The binder covered a surface of helices and loops on a Rap1a/Tai family immunity protein from Bradyrhizobium. One helix ran out into a loop rich in asparagine and alanine, which offered hydrogen-bonding groups on both backbone and side chains. Another helix presented a tryptophan among small residues, and the C-terminal tail completed the site. All structures and outcomes described here were computational predictions, untested by experiment.

Target sequence: MTKTIMLTALALALLTTETLAQTSTGGIQRYVSADTLHEWCERKDIRATYYVAGVLDALMLNANNAPVCLPAESTLTQARDVVCKYLRENPAKRRYNTASSVWSAQSEAWPCKQ

Starting binder, an antibody Fv: VH: QVQLVQSGAEVKKPGSSVKVSCKASGGSISNSAFSWVRQAPGQGLEWMGWINVSYDYTNYAQKFQGRVIITADESSNTAYMELNSLKSEDTAVYYCAKYERLPDKKKPGFYVNVMGIWGQGTMVTVSS VL: DIVLTQTPLSLPVSLGDQASISCRSSQSLDQYPGLVSFHWYLQKPGQSPKLLIYKTSNRVSGVPDRFSGSGSGTDFTLKISRVEAEDLGVYFCSQTGFLMPITFGAGTKLELK

Predicted structure:
């Protein structure tokens, strides 16, 4: 009796957690989608600015991929505007990871030089 | 051309530590990043961790977390890897590898950082 | 961690043969343009690994055009159109990703029959 009830309750709990947690199978998850960032961009929401800042700061620490070559005189507002323009102009690329879009946008605007 | 020269082979007892050096020439390490990769005899390559020298920021593979310390000294132009609490399964050749910024030929203006320059390797033997 | 599975592990050839080496990733790499990249290394006997092809298909300067890399998603391939003696050794696939451990395949030994 008790053992059967516990197995039933555990199975039900796993089903409910699976439906909420498993929208992205077999891969790296993200907290903010490119569609969400694009929406923040279009609404002029300050969250777009802080999200871009956080991603760029993390990219600058990462040594083993994704080089970042921001000019010393560039501003966070300029970087945010570059990312927002990129997302607006490239709706098909919103299916990709959002940090990839941040990197791609700044790479187009400020290519690294040899 | 940047070149990496590593310290010489070492024989160690279990429970001891080893610190391998990787001296760069032909360029400064100040805006560079390095990985350490090991290869046990007859085996494949195993990534241990990396350092971004500019930020003194490290990332270690979970297997080595707590045993490995990766550092760099800009004044001597040298990167280091220290492995503590050595076991016989730590017997391997230890490589340092410097990241290079290389262009993506399919996407002009885009780059990738990749382990393009490797040291000659340092044999570390841990024997009981 | 992303697991890379190389096949075959041993590839005996005659000089002049075509050779093909496969590497399958446990996760698709397509979702992370620029942040996850796929590479090939060659380790000749007694030498350090050397970068051969980076970001799927880019040959390092000095690598002959008989080497080509291709692939997407989970499936990546290195081809050698005409094997020469200097091509013998162990080939490793590798991936690098943003905030992820770097991983290597187990290696494919290209050797004479």
């Amino acid at each position: 009796m008790t053992k059967t009830i516990m197995l039933t309750a555990l199975a039900l709990a796993l089903l409910t957690t699976e439906t909420l947690a498993q929208t992205s199978t077999g891969g790296i998850q993200r907290y903010v989608s490119a569609d969400t960032l694009h929406e923040w961009c279009e609404r002029k929401d300050i969250r777009a600015t802080y999200y871009v800042a956080g991603v760029l700061d993390a990219l600058m620490l990462n040594a083993n991929n994704a080089p970042v070559c921001l000019p010393a005189e560039s501003t966070l507002t300029q970087a945010r505007d570059v990312v927002c323009k990129y997302l607006r102009e490239n709706p098909a690329k919103r299916r990709y990871n959002t940090a990839s879009s941040v990197w791609s946008a700044q790479s187009e605007a400020w290519p690294c030089k040899q | 051309q940047v070149q990496l020269v590593q310290s010489g082979a070492e024989v160690k007892k279990p429970g001891s530590s080893v610190k391998v050096s990787c001296k760069a020439s032909g360029g400064s390490i100040s805006n560079s990043a390095f990985s350490w990769v090991r290869q046990a005899p007859g085996q494949g390559l195993e990534w241990m961790g990396w350092i971004n020298v500019s930020y003194d920021y490290t990332n270690y593979a979970q297997k080595f977390q707590g045993r490995v310390i990766i550092t760099a000294d800009e004044s001597s132009n040298t990167a280091y890897m220290e492995l503590n609490s050595l076991k016989s399964e730590d017997t391997a050749v230890y490589y340092c590898a410097k990241y290079e910024r290389l262009p993506d030929k399919k996407k002009p203006g885009f780059y990738v950082n990749v382990m393009g320059i490797w040291g000659q390797g340092t044999m570390v033997t841990v024997s009981s | 961690d992303i697991v890379l599975t190389q096949t075959p592990l041993s590839l005996p050839v005659s000089l002049g043969d075509q050779a093909s080496i496969s590497c399958r990733s446990s996760q698709s790499l397509d979702q992370y343009p620029g942040l996850v990249s796929f590479h090939w290394y060659l380790q000749k006997p007694g030498q350090s690994p050397k970068l051969l092809i980076y970001k799927t298909s880019n040959r390092v300067s000095g690598v002959p055009d008989r080497f080509s890399g291709s692939g997407s998603g989970t499936d990546f391939t290195l081809k050698i159109s005409r094997v020469e003696a200097e091509d013998l050794g162990v080939y490793f696939c590798s991936q690098t990703g943003f905030l992820m451990p770097i991983t290597f395949g187990a290696g494919t030994k290209l050797e004479l029959k």

Binder residues carry the prefix H: or L: for the heavy or light chain and are numbered sequentially along each, while target residues have no prefix. At the start, CDR-H2 lay against L61 through N64, CDR-H3 reached the asparagine-rich loop, the W103 helix and the tail, CDR-L1 met N65 and the stretch from Y96 to W103, and CDR-L3 touched A58, L59 and N62. Each replacement was made in, and compared with, the parent sequence, meaning the best design up to that point.

## Trial 1: L:M100L

In the L:M100L variant, predicted recognition of the target was essentially unchanged. Neither methionine nor leucine made a lasting target contact from this CDR-L3 position, which probably explains why the exchange mattered little. Elsewhere, L:L35 gained contact with L59 while L:F98 lost A58. The parent sequence was kept.

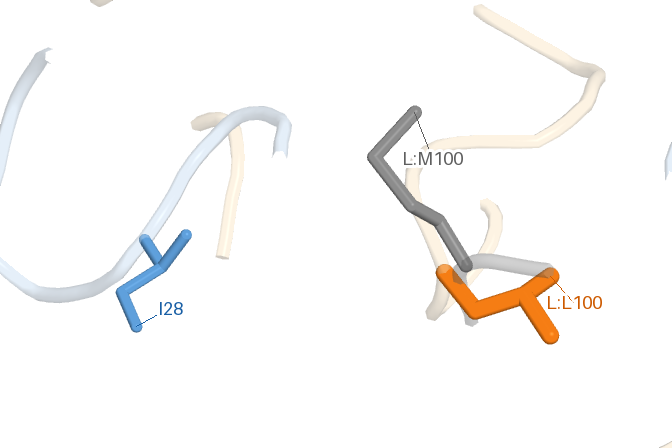
L:M100L is shown with target residue I28, the old side chain in gray, the new in orange and the target in blue. The close-ups each come from a single predicted structure, whose polar contacts are dashed; only those that persist from model to model count as bonds in the text.

## Trial 2: L:G34Q

Once L:G34Q was made, the binder was predicted to grip the target far more loosely than the parent sequence did. This CDR-L1 glycine had only grazed N65, A66 and W103, yet with glutamine the binder could not be placed reliably. The loop may have needed either the small size of glycine or its unusual backbone freedom, and glycine stayed.

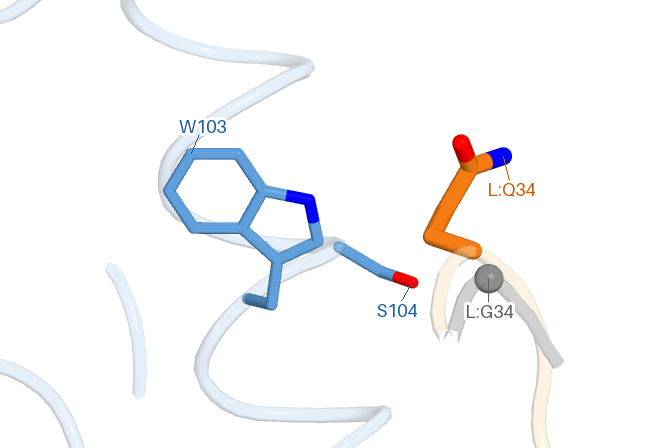
L:G34Q is shown with target residues W103 and S104.

## Trial 3: H:Y57I

With H:Y57I, computed affinity for the target worsened. The tyrosine in CDR-H2 had rested against L61, whereas the isoleucine variant gave no dependable binding arrangement and was dropped. A broad aromatic ring plausibly covered the target leucine in a way that a shorter, branched side chain could not, however hydrophobic.

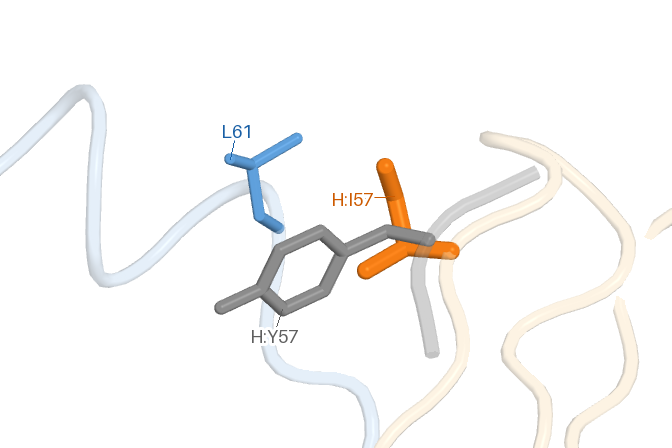
H:Y57I is shown with target residue L61.

## Trial 4: H:R101Q

Relative to the parent sequence, H:R101Q lowered the predicted affinity. The CDR-H3 arginine had lain against P67 and C112 and hydrogen-bonded to the backbone of K113. Glutamine preserved the P67 contact and a bond from its own backbone to Q114, but lost C112 and K113. It was apparently too short to engage the tail as fully, and arginine was retained.

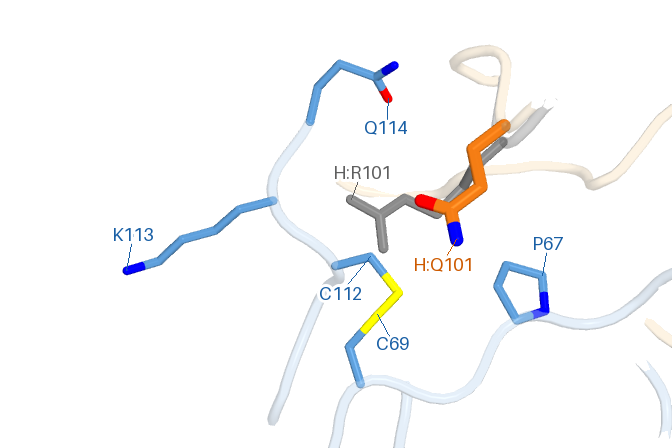
H:R101Q is shown with target residues P67, C69, C112, K113 and Q114.

## Trial 5: L:L35Y

In the L:L35Y variant, modelled recognition was far poorer. The CDR-L1 leucine had nestled against A99, S100 and W103 while its backbone hydrogen-bonded to N65. With tyrosine, no trustworthy complex emerged, suggesting that this patch of helix fitted leucine too closely to accept a longer, rigid ring. The replacement was discarded.

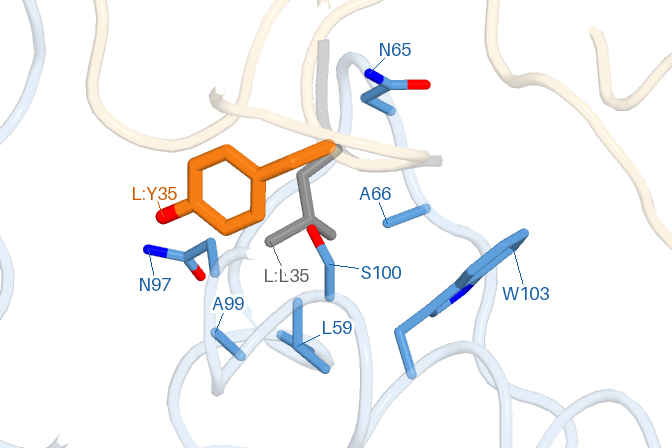
L:L35Y is overlaid on the earlier design's pose, with target residues including N65, A99, S100 and W103.

## Trial 6: L:Y32Q

Once L:Y32Q was made, the binder was expected to hold the target more tightly than the parent sequence did. Both residues lay against N97 from CDR-L1. Elsewhere, L:T96 gained contact with N64, and H:Y111 lost its hydrogen bond to the C112 backbone. A flexible amide may have suited the polar N97 better than a ring, although the contacts gave no clear explanation. L:Y32Q was carried forward.

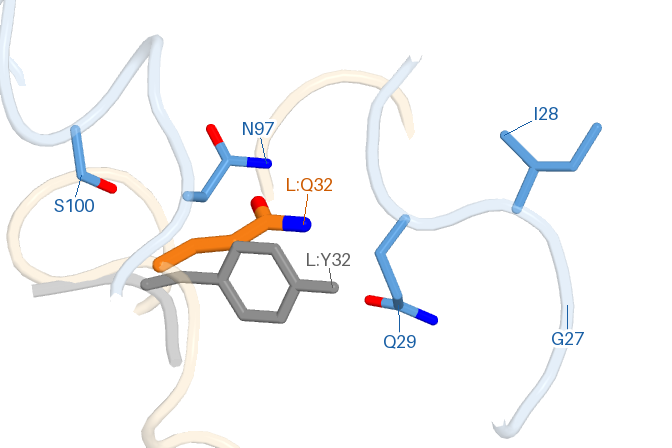
L:Y32Q is shown with target residues G27, I28, Q29, N97 and S100.

## Trial 7: L:Q31D

With L:Q31D, predicted affinity declined. This CDR-L1 position kept its backbone-to-backbone hydrogen bond with N97, while L:L35 gained L59 and L:T96 lost N64. Aspartate shortened the side chain and added a negative charge, but the contacts did not reveal why it fared worse. Glutamine remained.

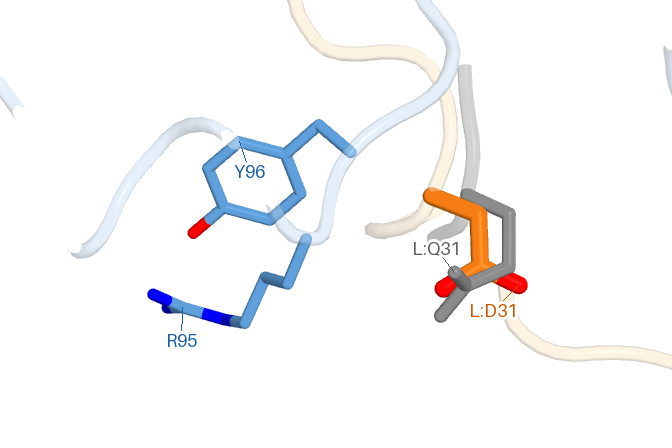
L:Q31D is shown with target residues R95 and Y96.

## Trial 8: L:S37N

Relative to the parent sequence, L:S37N raised the computed affinity. Serine and asparagine both hydrogen-bonded to N65 from CDR-L1, but the longer amide may have done so with more favorable geometry. Elsewhere, H:G109 formed a backbone-to-backbone bond with C112, H:Y111 met P67 and L:L35 met L59, while contacts of H:W50 with N62, H:V112 with N65 and L:T96 with N64 disappeared. L:S37N joined L:Y32Q in the parent sequence.

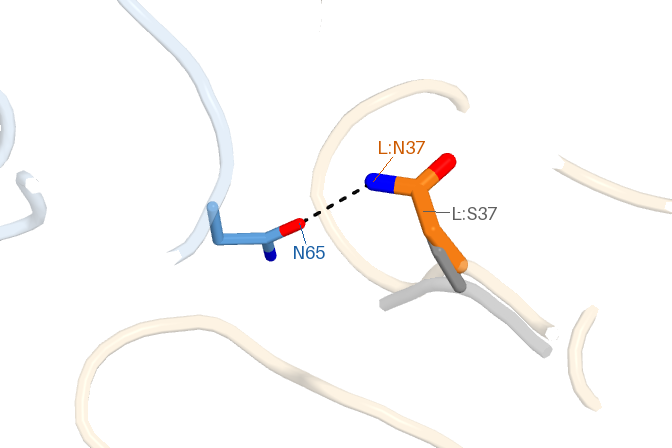
L:S37N is shown with target residue N65.

## Trial 9: H:Y111W

In the H:Y111W variant, predicted recognition was better. The CDR-H3 tyrosine had touched P67, C112, K113 and Q114 and hydrogen-bonded to the Q114 backbone. Tryptophan gave up P67, still covered those tail residues and bonded instead to the backbone of C112, which lost its bond with H:G109. The indole, a broad surface with its own hydrogen-bond donor, probably matched the tail better. The replacement was adopted.

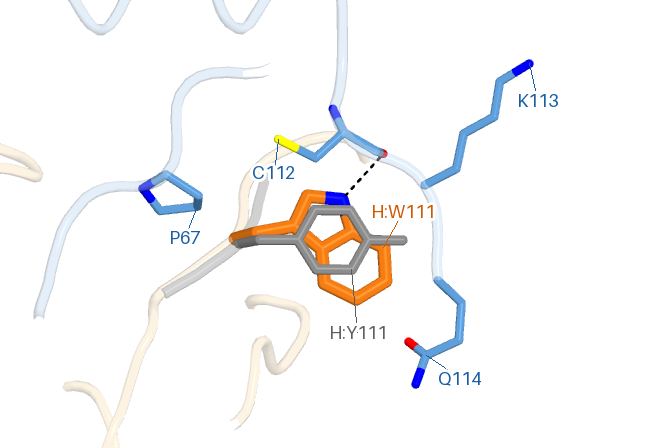
H:Y111W is shown with target residues P67, C112, K113 and Q114.

## Trial 10: L:L35G

Once L:L35G was made, the modelled grip was far looser than that of the parent sequence. Leucine by now contacted L59 as well as A99, S100 and W103, bridging two helices. Glycine left the binder without a reliable placement, presumably because nothing remained to fill that largely nonpolar space. Leucine was kept.

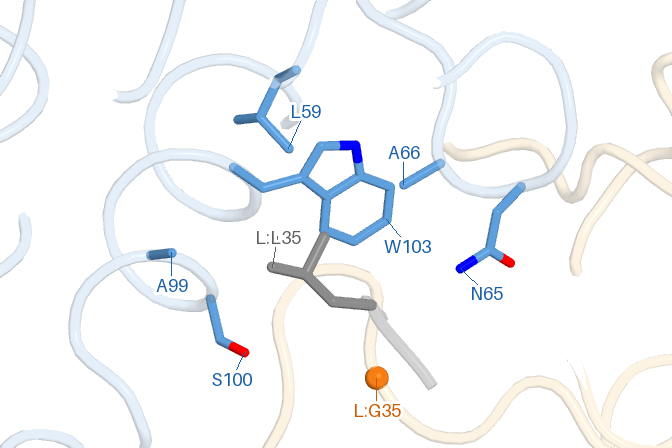
L:L35G is overlaid on the earlier design's pose, with target residues including L59, A99, S100 and W103.

## Trial 11: H:R101N

With H:R101N, computed affinity fell sharply. Asparagine only brushed N64 and P67, giving up arginine's hold on C112 and the K113 backbone. Among other shifts, H:W111 lost K113 and H:F110 lost S104, although the L:Q32 backbone gained a bond to S100. The short side chain seemed to unsettle CDR-H3 beyond its own position, and it was rejected.

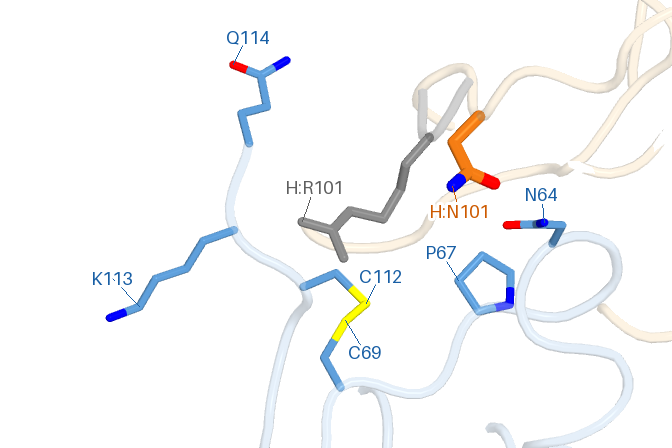
H:R101N is shown with target residues including N64, P67, C112 and K113.

## Trial 12: H:R101G

Relative to the parent sequence, H:R101G greatly lowered the predicted affinity. The binder settled into a different pose, in which the glycine backbone hydrogen-bonded to Q114 and to the backbone of C112. These bonds apparently could not make up for the missing arginine side chain. The parent sequence stood.

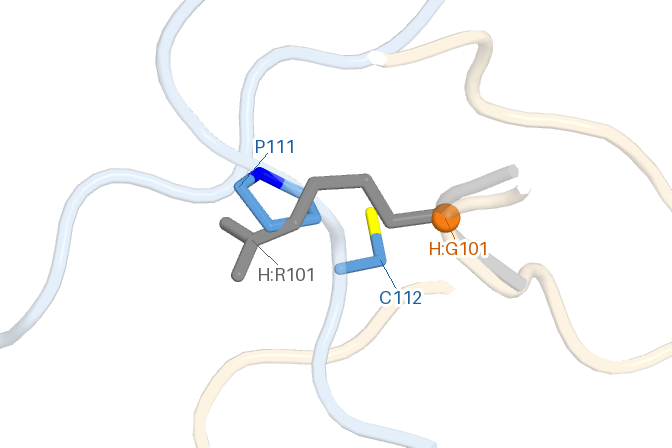
H:R101G is shown with target residues P111 and C112, the old binder overlaid on the new pose.

## Trial 13: L:Q31L

In the L:Q31L variant, modelled recognition was poorer. The backbone bond with N97 again survived, while H:W50 gained N62 and L:L35 lost L59. Since both an acidic and a hydrophobic replacement had fallen short, a neutral polar side chain may have been preferred, for reasons the contacts left open. Glutamine was retained.

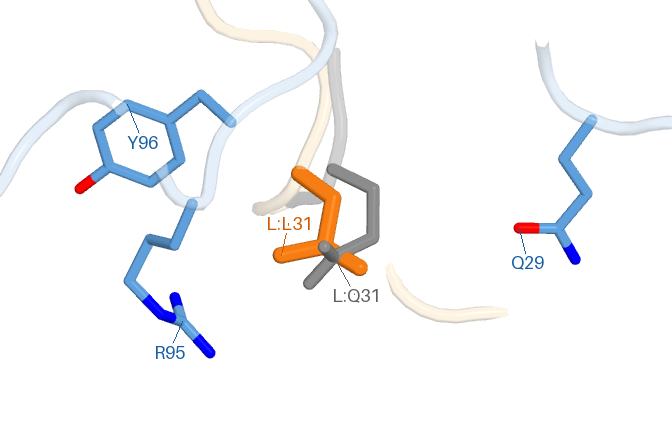
L:Q31L is shown with target residues Q29, R95 and Y96.

## Trial 14: L:I102Y

Once L:I102Y was made, the binder was predicted to hold the target much more loosely. The CDR-L3 isoleucine had scarcely reached N64, whereas tyrosine hydrogen-bonded to N65. H:N113 also gained a bond to the N64 backbone, but H:A33 and H:N52 lost A63, and H:N52 lost its bond to the L61 backbone. The bulky ring may have won its new bond by disturbing the heavy chain's fit. It was not kept.

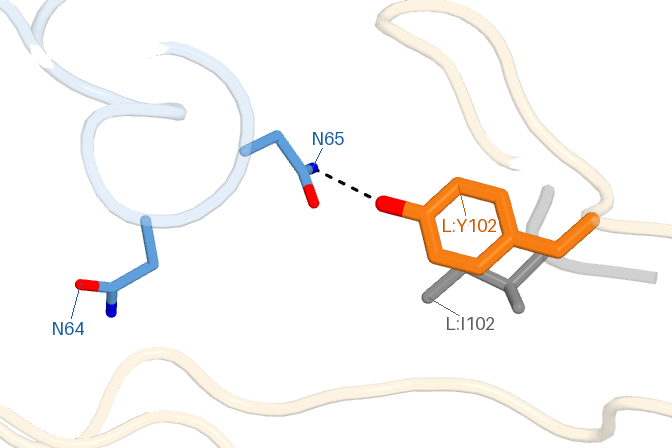
L:I102Y is shown with target residues N64 and N65.

## Trial 15: H:N113V

With H:N113V, predicted affinity worsened greatly. This CDR-H3 asparagine had hydrogen-bonded to the A63 backbone and paired its own backbone with that of N65. Valine lay along N64 through P67 but made neither bond, and H:R101 lost its hold on C112 and K113. Nonpolar contact seemed a poor substitute for an amide against this loop, and asparagine stayed.

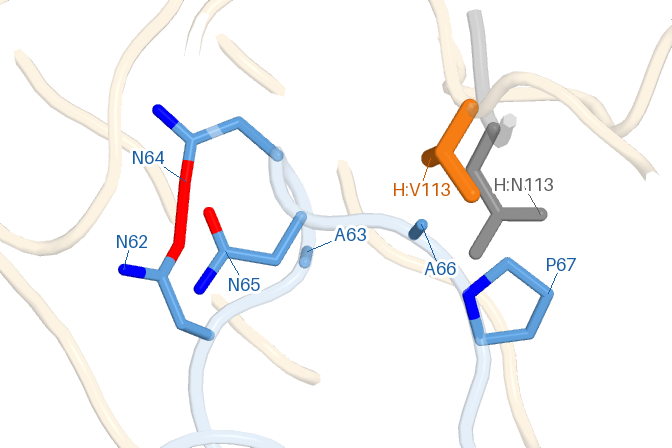
H:N113V is shown with target residues N62 through P67.

## Trial 16: H:R101P

Relative to the parent sequence, H:R101P left the computed affinity far lower. Proline made no persistent target contact in place of arginine's with P67, C112 and K113. Among other changes, L:N37 lost its bond to N65, while the L:G97 backbone gained one to N64. Proline lacked arginine's reach and may also have constrained the loop. It was discarded.

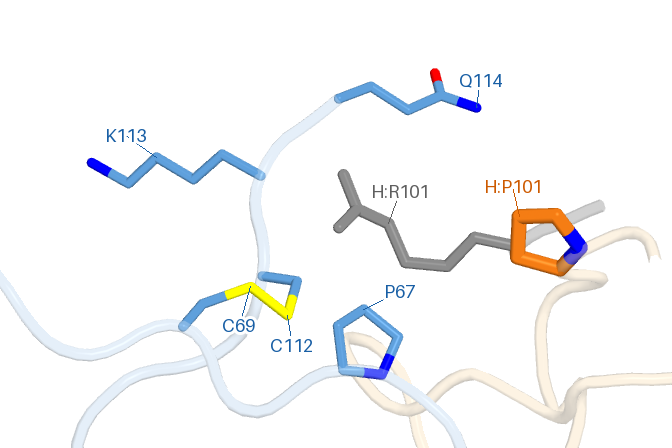
H:R101P is shown with target residues P67, C69, C112, K113 and Q114.

## Trial 17: L:L35R

In the L:L35R variant, predicted recognition was much poorer. Where leucine had fitted among L59, A99, S100 and W103, arginine yielded no credible complex. A long, charged side chain was probably ill suited to this compact, largely nonpolar site, and leucine remained.

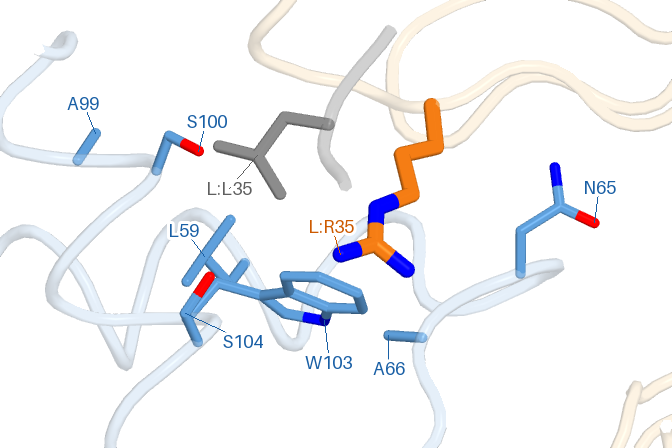
L:L35R is shown with target residues including L59, A99, S100 and W103.

## The resulting design and what the target favored

The best design combined L:Y32Q+L:S37N+H:Y111W. It was predicted to bind far better than the starting Fv, and its interface was modelled with confidence.

Final sequence: VH: QVQLVQSGAEVKKPGSSVKVSCKASGGSISNSAFSWVRQAPGQGLEWMGWINVSYDYTNYAQKFQGRVIITADESSNTAYMELNSLKSEDTAVYYCAKYERLPDKKKPGFWVNVMGIWGQGTMVTVSS VL: DIVLTQTPLSLPVSLGDQASISCRSSQSLDQQPGLVNFHWYLQKPGQSPKLLIYKTSNRVSGVPDRFSGSGSGTDFTLKISRVEAEDLGVYFCSQTGFLMPITFGAGTKLELK

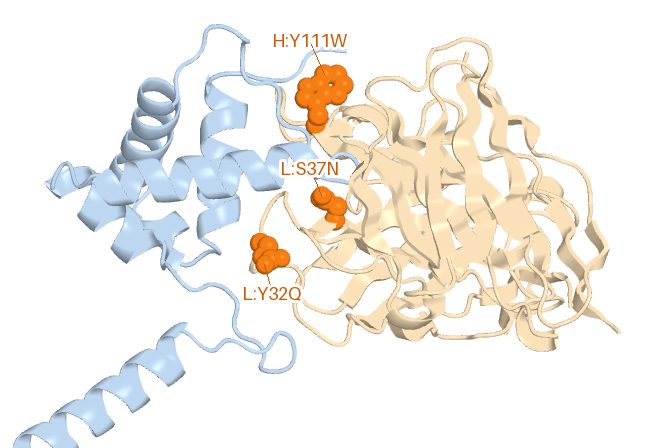
The final complex is shown with the target in pale blue, the binder in pale orange and the side chains that differ from the start as orange spheres.

The predictions favored neutral amides against the target's polar loops: asparagine at H:113 and L:37 for A63 and N65, and glutamine at L:31 and L:32 near N97. At the tail they favored a long arginine at H:101 and a broad tryptophan at H:111, each combining close contact with a hydrogen bond to the target backbone. On the helices they favored leucine at L:35 against L59 and W103, glycine beside it at L:34, and an aromatic tyrosine at H:57 against L61.

They argued against shortening H:R101, removing the amide of H:N113, enlarging L:G34 or L:I102, and making L:L35 aromatic, charged or tiny. In these models, even a residue that hardly touched the target could be costly to replace, and a new hydrogen bond was no guarantee of a better fit.